Our target was AcpY, a small protein from Yersinia enterocolitica. The site on it was a patch of helical surface and neighbouring loops, where hydrophobic side chains lie among acidic ones. Against it we had a helical minibinder of 76 residues. Every structure and every verdict on binding that follows came from computation, and none from experiment.

The target's sequence: MKPENSQECWLKSELTQIRAYAGATQHWDMQSRLIVDLHLDSLEMLELVSSVEKHTEQPLQDEIWMKWYRVQDVLDYLEEITH

The binder's starting sequence: PSEEELELMWAREKIEERMRYLEELKEKYKGTELEELVEETIRWGRNYKGSPIDFIMDFAPPMRRILKGMAEIAAQ

Computed backbone of the complex, before any changes:
């Protein structure tokens, strides 16, 4: 969606940085699965969670982010919380 | 090996790495409030019955609590 450009850009940049540290260069998009396509391990997931908390200035409860399956789910959360 | 087999091998290797890390944390934080939480997490990991892929996500919440506890001690 066009109204999502700033959150989408932030998320793309953040995931690119997390994956670059892990040495991952494979193509991905908003439909990519966080674990099985991007291969985020537990600590990389926590880096993402911490970054999202900092970005939104809101606490992020475990029951929310543990349901994240695709990158789109993270974007949907960002759009909802920063609406 | 198939992509799925490679992912399982990757996940198993990460599990072993994380369990060793927890044992190091147990020693480092011996005698602190964090020791009990680390011990509980070690027992949880040893008794985990899900797939290695499921472990990756399921390990994150207990590790999050440990990392928060470490930050709290450092702030003292």
């Amino acid at each position: 969606m066009k109204p999502e450009n700033s959150q989408e850009c932030w998320l793309k940049s953040e995931l690119t940085q997390i994956r670059a540290y892990a040495g991952a260069t494979q193509h991905w998009d908003m439909q990519s699965r966080l674990i099985v396509d991007l291969h985020l391990d537990s600590l990389e997931m926590l880096e993402l969670v911490s970054s999202v908390e900092k970005h939104t200035e809101q606490p992020l409860q475990d029951e929310i982010w543990m349901k994240w399956y695709r990158v789109q789910d993270v974007l949907d959360y960002l759009e909802e919380i920063t609406h | 090996p198939s992509e799925e087999e490679l992912e399982l091998m990757w996940a198993r290797e990460k599990i072993e790495e994380r369990m060793r890390y927890l044992e190091e944390l147990k020693e480092k934080y011996k005698g602190t409030e964090l020791e009990e939480l680390v011990e509980e997490t070690i027992r949880w990991g040893r008794n985990y019955k899900g797939s290695p892929i499921d472990f990756i996500m399921d390990f994150a919440p207990p590790m999050r609590r440990i990392l928060k506890g470490m930050a709290e001690i450092a702030a003292q």

In the starting model, the binder's first helix lay against the target loop running from His39 to Asp41, while its third helix reached across the target from Val36 to Met66. In each round, a script made a mutation in the best design so far, and the variant was compared with that design.

## Round 1: position 56

We began with isoleucine 56 to valine, which scored below the starting design. In the binder's third helix, Ile56 had rested against the target's Ile35 and Asp41 and made a backbone hydrogen bond to Ser42. With valine, the model could not place the binder reliably. Valine is just one carbon smaller, so the loss suggests that this spot needed the full reach of isoleucine.

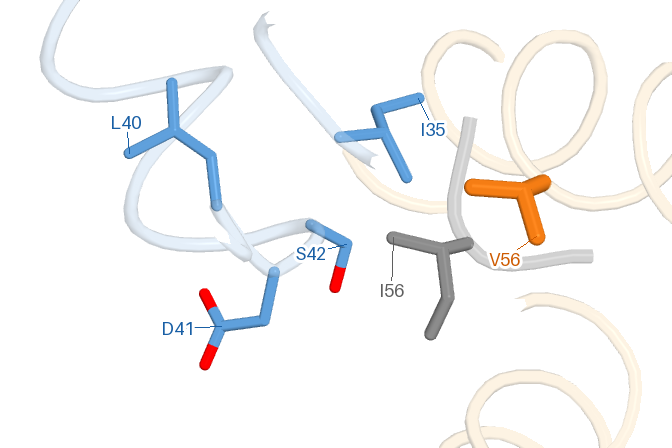
Isoleucine 56 to valine near the target's Ile35, Asp41 and Ser42, with the old side chain in gray, the new one in orange and target residues in blue. Each close-up shows one of several predicted models, with close polar atoms joined by dashes; a bond that most other predictions lack is treated as absent in the text.

## Round 2: position 64

Arginine 64 to leucine also came in below the starting design. Further along the third helix, Arg64 had lain against the target's Leu46, formed salt bridges with Glu53 and Asp62, and hydrogen-bonded to the backbone of Leu60. Leucine can supply hydrophobic contact, but neither charge nor a side-chain hydrogen bond. That is probably why no dependable binding arrangement emerged.

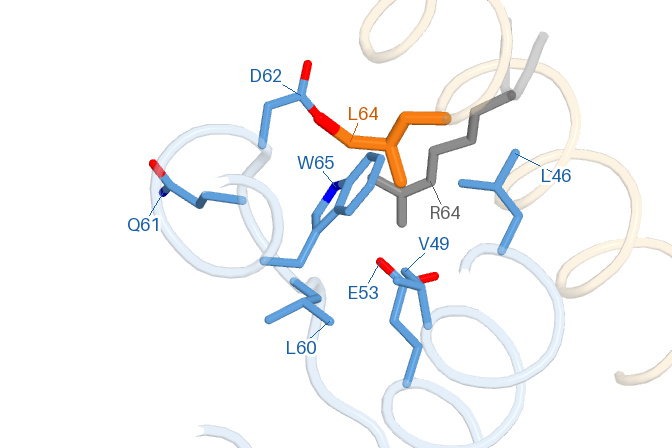
Arginine 64 to leucine, with the target's Leu46, Glu53, Leu60 and Asp62.

## Round 3: position 61

With proline 61 to tyrosine, the score fell below that of the start. The compact ring of Pro61, also in the third helix, had sat against the target's Trp65 and Met66. The tyrosine variant had no convincing position on the target, perhaps because a large aromatic ring could not fit where the surfaces came so close.

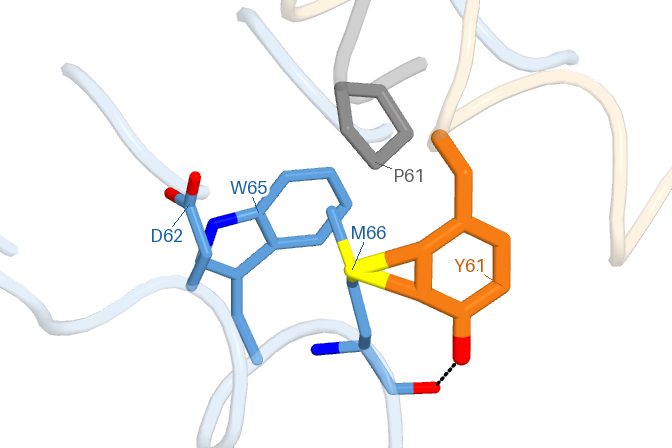
Proline 61 to tyrosine beside the target's Asp62, Trp65 and Met66.

## Round 4: position 60

Next came alanine 60 to aspartate, and it scored below the starting design. The methyl group of Ala60 had been tucked among the target's Ser42, Leu46 and Trp65. Aspartate brought extra bulk and a negative charge to this largely nonpolar spot, and the predicted complex became uncertain. Burying a charge without a partner is costly, although size could have mattered just as much.

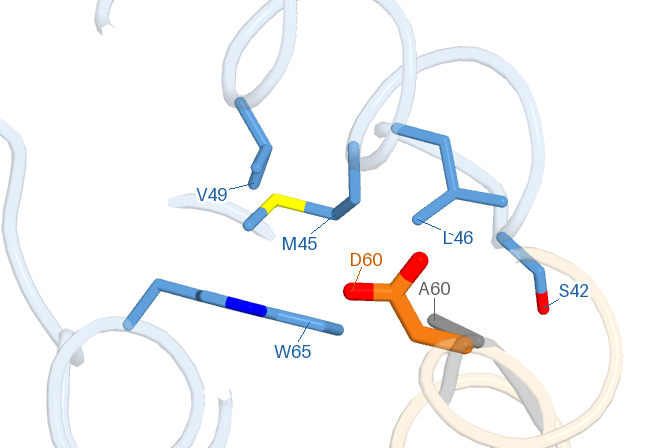
Alanine 60 to aspartate, laid onto the earlier design's pose, among the target's Ser42, Leu46 and Trp65.

## Round 5: position 60

Alanine 60 to lysine likewise scored below the start. Again, no trustworthy arrangement replaced the alanine's fit against the target's Ser42, Leu46 and Trp65. A positive charge might seem attractive on an acidic target, but these immediate neighbours offered it no salt bridge. Since both signs of charge had lost, the spot seemed to call for something small, nonpolar or both.

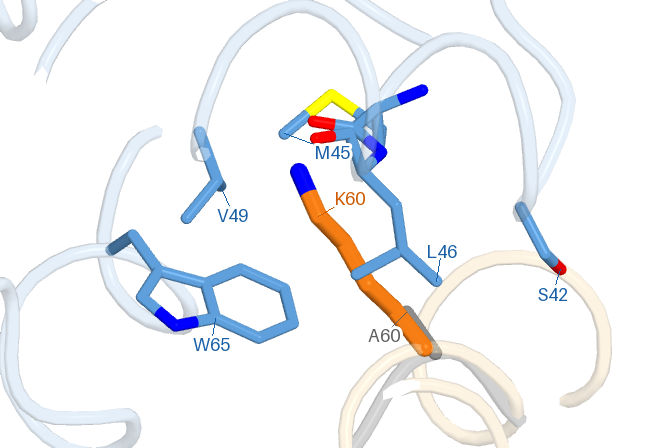
Alanine 60 to lysine, placed on the earlier design's pose, with the target's Ser42, Leu46 and Trp65.

## Round 6: position 57

Changing methionine 57 to tryptophan gave a score below the starting design's. From the third helix, Met57 had reached into a hydrophobic cluster formed by the target's Ile35, Met45, Trp65 and Met66. Methionine is slender and can bend to suit an irregular space. Tryptophan's broad, rigid rings presumably could not, and the model was unsure where the binder belonged.

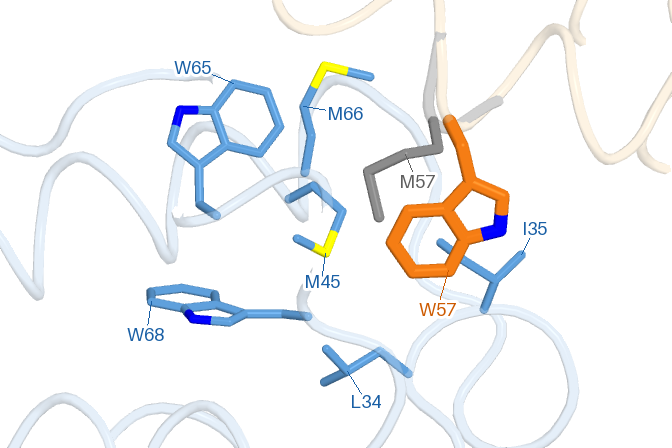
Methionine 57 to tryptophan, overlaid on the earlier design's pose, near the target's Ile35, Met45, Trp65 and Met66.

## Round 7: position 61

The variant carrying proline 61 to phenylalanine landed below the start. Like the tyrosine variant, it gave up the proline's contact with the target's Trp65 and Met66 and had no reliable placement. Phenylalanine is tyrosine without the hydroxyl, so that polar group was unlikely to be the whole problem. The bulky ring, or the loss of proline's backbone constraint, was a better explanation.

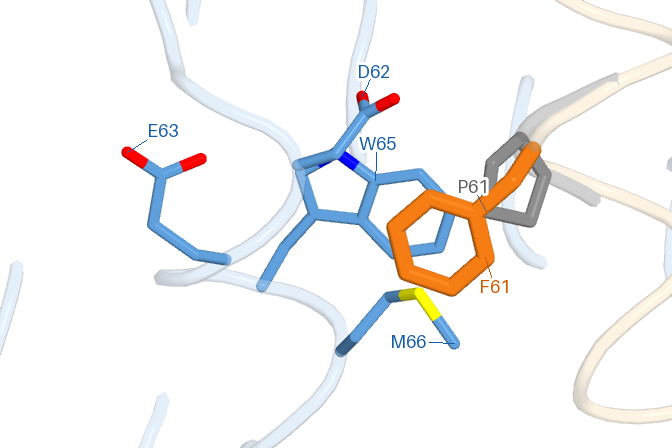
Proline 61 to phenylalanine, set on the earlier design's pose, beside the target's Asp62, Trp65 and Met66.

## Round 8: position 58

Aspartate 58 to glycine scored about level with the starting design, which we kept. Asp58 had only grazed the target's Met66, and glycine did the same. Although it sat next to Met57 in the binder's third helix, this side chain apparently added little to the interface.

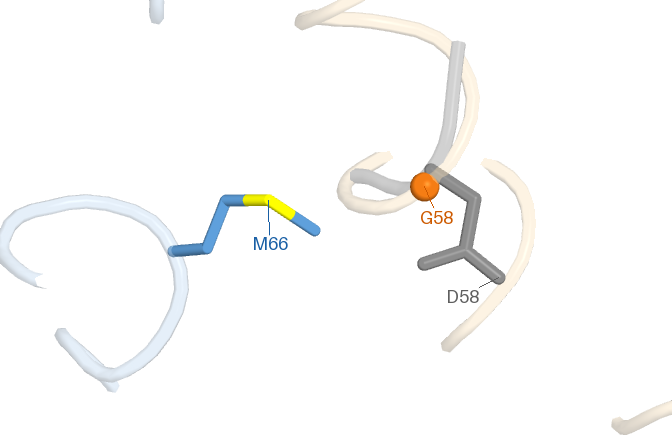
Aspartate 58 to glycine near the target's Met66.

## Round 9: position 57

Methionine 57 to phenylalanine finished below the start. The methionine's fit among the target's Ile35, Met45, Trp65 and Met66 again gave way to an uncertain complex. Phenylalanine is smaller than tryptophan, but it is still flat and stiff. Together, the two results suggested that being hydrophobic was not enough here, and that shape and flexibility counted too.

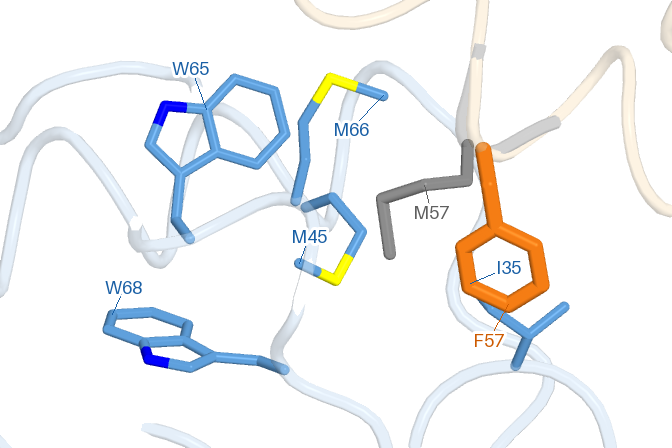
Methionine 57 to phenylalanine, superimposed on the earlier design's pose, with the target's Ile35, Met45, Trp65 and Met66.

## Round 10: position 4

Glutamate 4 to arginine scored above the starting design and became the best design so far. This position lay near the beginning of the binder's first helix, and neither residue made lasting contact with the target. The contacts therefore did not explain the gain. Swapping a negative charge for a positive one may have suited an acidic target at longer range, but that is conjecture.

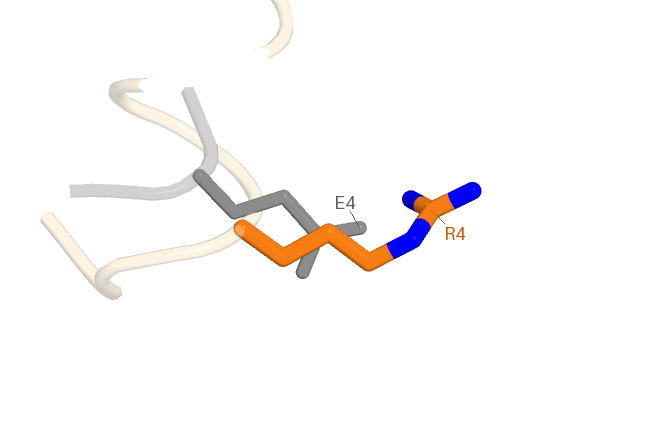
Glutamate 4 to arginine, with no target residue near enough to be drawn.

## Round 11: position 10

With Arg4 carried forward, tryptophan 10 to methionine scored below the best design so far. In the first helix, Trp10 had spread across the target's Ile35, His39, Leu40 and Asp41, whereas methionine kept no consistent contact. The binder's Glu7 and Ile53 also lost touch with the target's Val36. The broad tryptophan ring thus seemed both to cover the loop and to help seat nearby parts of the binder.

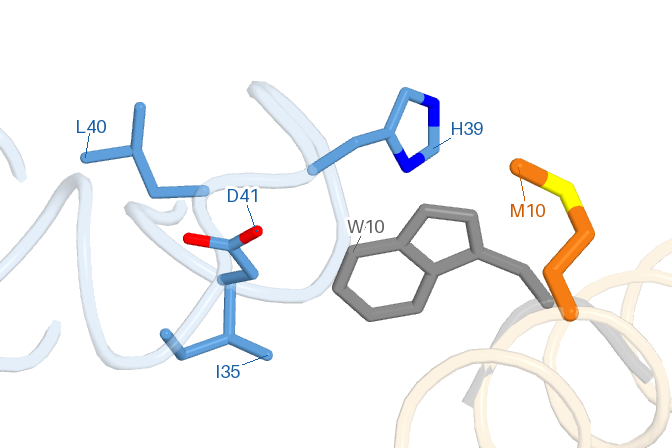
Tryptophan 10 to methionine beside the target's Ile35, His39, Leu40 and Asp41.

## Round 12: position 28

Lysine 28 to leucine lifted the score above the best design so far, and it was kept alongside Arg4. At the far end of the first helix, neither lysine nor leucine engaged the target steadily, so the interface offered no explanation. Leucine favors helices and might have steadied the binder's own fold. Notice that this gain came with the loss of a positive charge, so there was no simple rule that more positive was better.

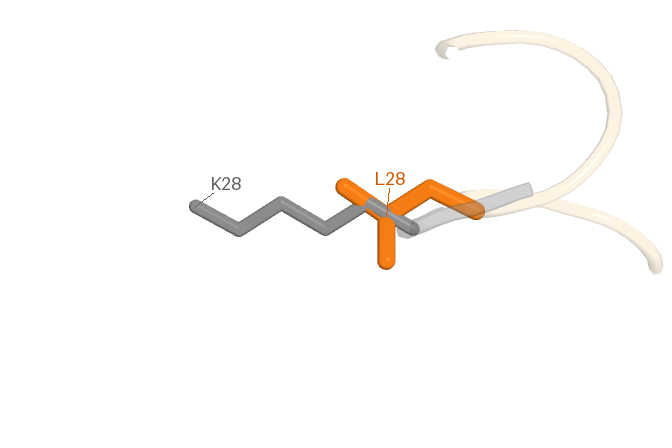
Lysine 28 to leucine, too far from the target for any of its residues to appear.

## Round 13: position 60

Alanine 60 to isoleucine scored far below the design carrying Arg4 and Leu28. Where alanine had nestled against the target's Ser42, Leu46 and Trp65, isoleucine left the binder without a credible placement. This time the replacement was nonpolar, so charge could not be blamed. Aspartate, lysine and isoleucine are all larger than alanine, which pointed to a shortage of room.

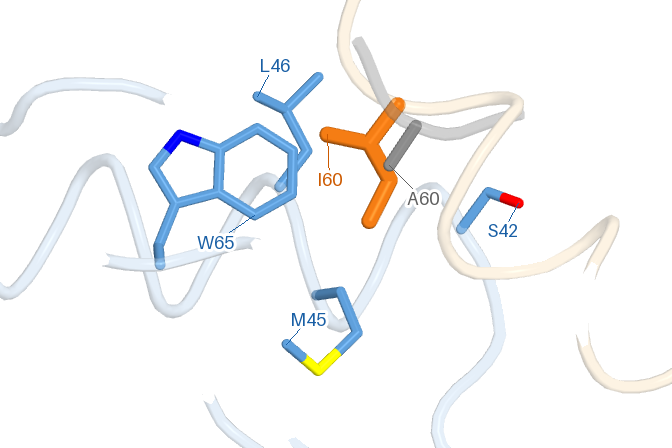
Alanine 60 to isoleucine among the target's Ser42, Met45, Leu46 and Trp65.

## Round 14: position 53

After isoleucine 53 to proline, the score dropped far below the best design so far. Ile53, early in the third helix, had leaned on the target's Val36, and the proline variant yielded no reliable complex. Proline shortens the hydrophobic reach and also restricts the backbone. Either could have disturbed this end of the helix, and one mutation could not tell them apart.

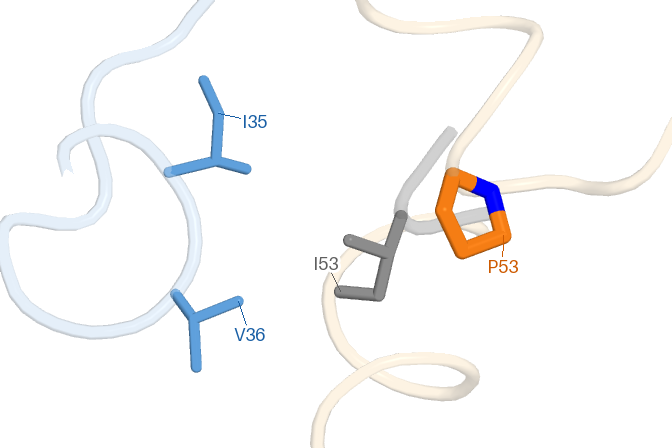
Isoleucine 53 to proline next to the target's Ile35 and Val36.

## Round 15: position 61

Proline 61 to phenylalanine returned, now alongside Arg4 and Leu28, and scored far below the best design so far. Once more, the proline's contact with the target's Trp65 and Met66 was replaced by an uncertain arrangement. The gains elsewhere in the binder had not made the ring acceptable, consistent with a local problem of fit.

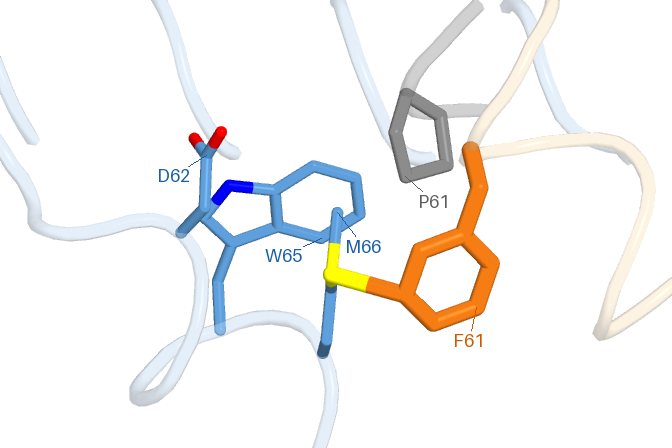
Proline 61 to phenylalanine, with the target's Asp62, Trp65 and Met66.

## Round 16: position 14

Lysine 14 to asparagine put the variant far below the best design so far. One turn along the first helix from Trp10, Lys14 had lain against the target's Asp41 and formed a salt bridge with it. Asparagine is shorter and neutral, and with it the model could not settle on a binding position. Reach, positive charge or both were probably needed beside this acidic residue.

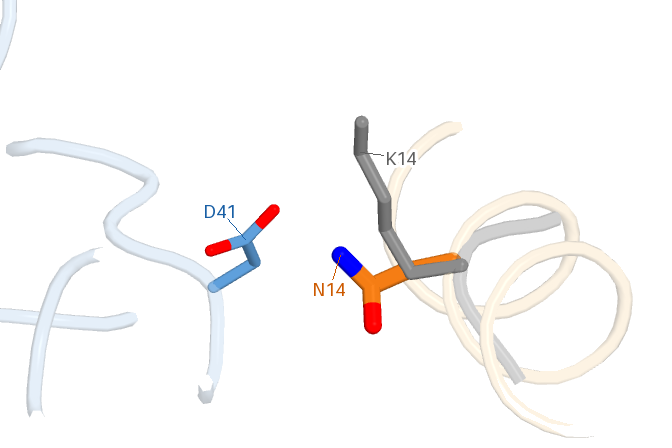
Lysine 14 to asparagine near the target's Asp41.

## Round 17: position 59

Phenylalanine 59 to isoleucine scored far above the best design so far and took its place. In the third helix, Phe59 had pressed against the target's Ser42, which isoleucine only brushed. The wider changes lay elsewhere. The binder's Glu3 gained a salt bridge with the target's Arg33, and its Arg18 gained a hydrogen bond to Ser42. Less favorably, its Glu17 came close to the like charge of Asp41.

Some contacts disappeared as well: the binder's Trp10 left Asp41, its Met63 left Leu46, and its Ile56 lost the backbone hydrogen bond to Ser42. Removing the aromatic ring may have let the binder settle into a better overall fit. The mutation earned the gain, but we could not assign it to any one contact.

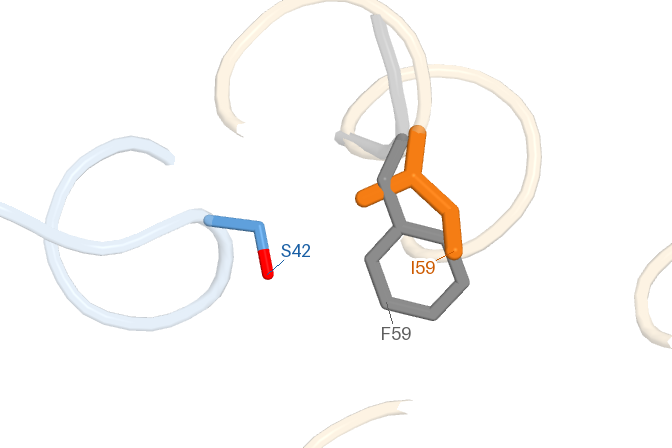
Phenylalanine 59 to isoleucine beside the target's Ser42.

## Round 18: position 64

Against the design that now included Ile59, arginine 64 to asparagine scored below the best so far. Asparagine still touched the target's Leu46, but the salt bridges with Glu53 and Asp62 were gone, as was the hydrogen bond to the Leu60 backbone. Neither nonpolar leucine nor polar asparagine had matched arginine, which suggested that its length and charged tip were what suited this site.

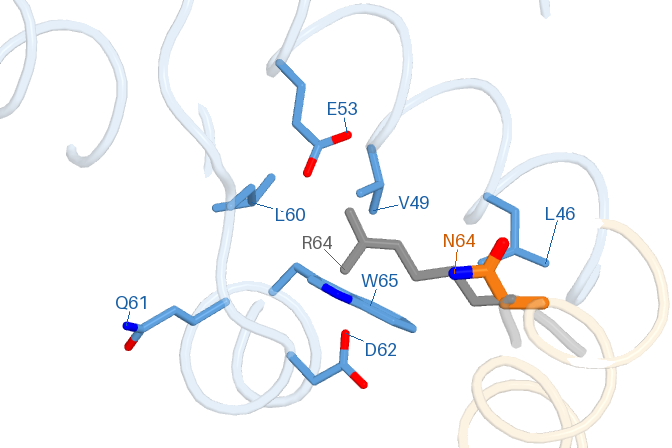
Arginine 64 to asparagine, with the target's Leu46, Glu53, Leu60 and Asp62.

## Round 19: position 60

Alanine 60 to glycine gave a score below the best design so far. Without the methyl group, the binder lost this position's contact with the target's Ser42 and only skimmed Leu46 and Trp65. Glycine probably left a gap, and it may also have loosened the helix. With larger residues and a smaller one all losing, alanine appeared to be just the size for the space.

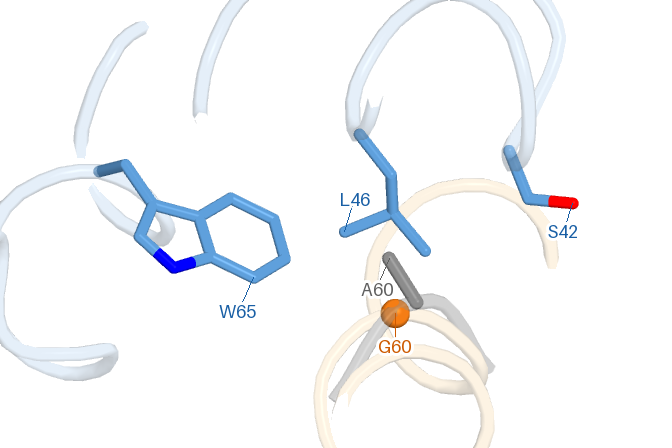
Alanine 60 to glycine near the target's Ser42, Leu46 and Trp65.

## The design and its lessons

The best design overall came from round 17, and it carried glutamate 4 to arginine, lysine 28 to leucine and phenylalanine 59 to isoleucine. It scored far above the start, and its interface was predicted with confidence.

Its sequence: PSERELELMWAREKIEERMRYLEELKELYKGTELEELVEETIRWGRNYKGSPIDFIMDIAPPMRRILKGMAEIAAQ

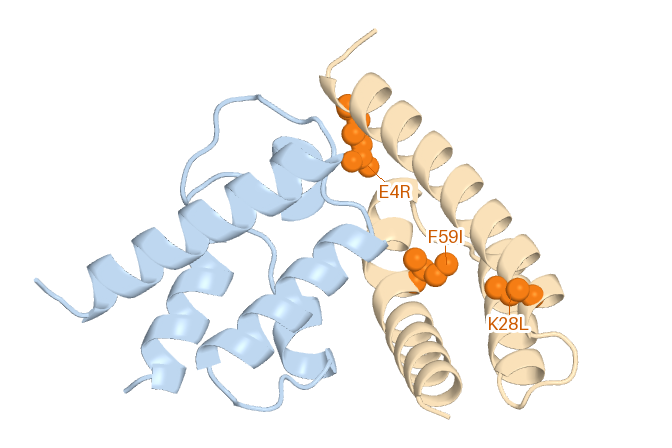
The whole final complex, with the target in pale blue, the binder in pale orange and the side chains that differ from the start as orange spheres.

So what did this target want? On the binder's third helix, the predictions favored closely fitted nonpolar side chains: Ile53 on the target's Val36, Ile56 on Ile35, and a flexible Met57 among Ile35, Met45, Trp65 and Met66. They favored a small Ala60 against Ser42, Leu46 and Trp65, and a compact Pro61 against Trp65 and Met66. On the first helix, they preferred the broad ring of Trp10 over the target's Ile35, His39 and Leu40.

Around that core, they favored long, positive side chains facing the target's acids. The binder's Arg64 paired with Glu53 and Asp62, and its Lys14 lay against Asp41, although in the final model the salt bridge there came from Arg18. The binder's Glu3 and Glu7 paired with the target's Arg33 while sitting near the like charge of Asp37, but neither they nor Arg18 were mutated.

The predictions argued against aromatic rings at binder positions 57 and 61, anything larger or smaller than alanine at 60, proline at 53, trimming Ile56 or Trp10, and short, neutral replacements at 14 and 64. The gains they offered lay outside the core, in isoleucine over phenylalanine at the edge of the interface, and in Arg4 and Leu28, whose benefit the contacts left unexplained.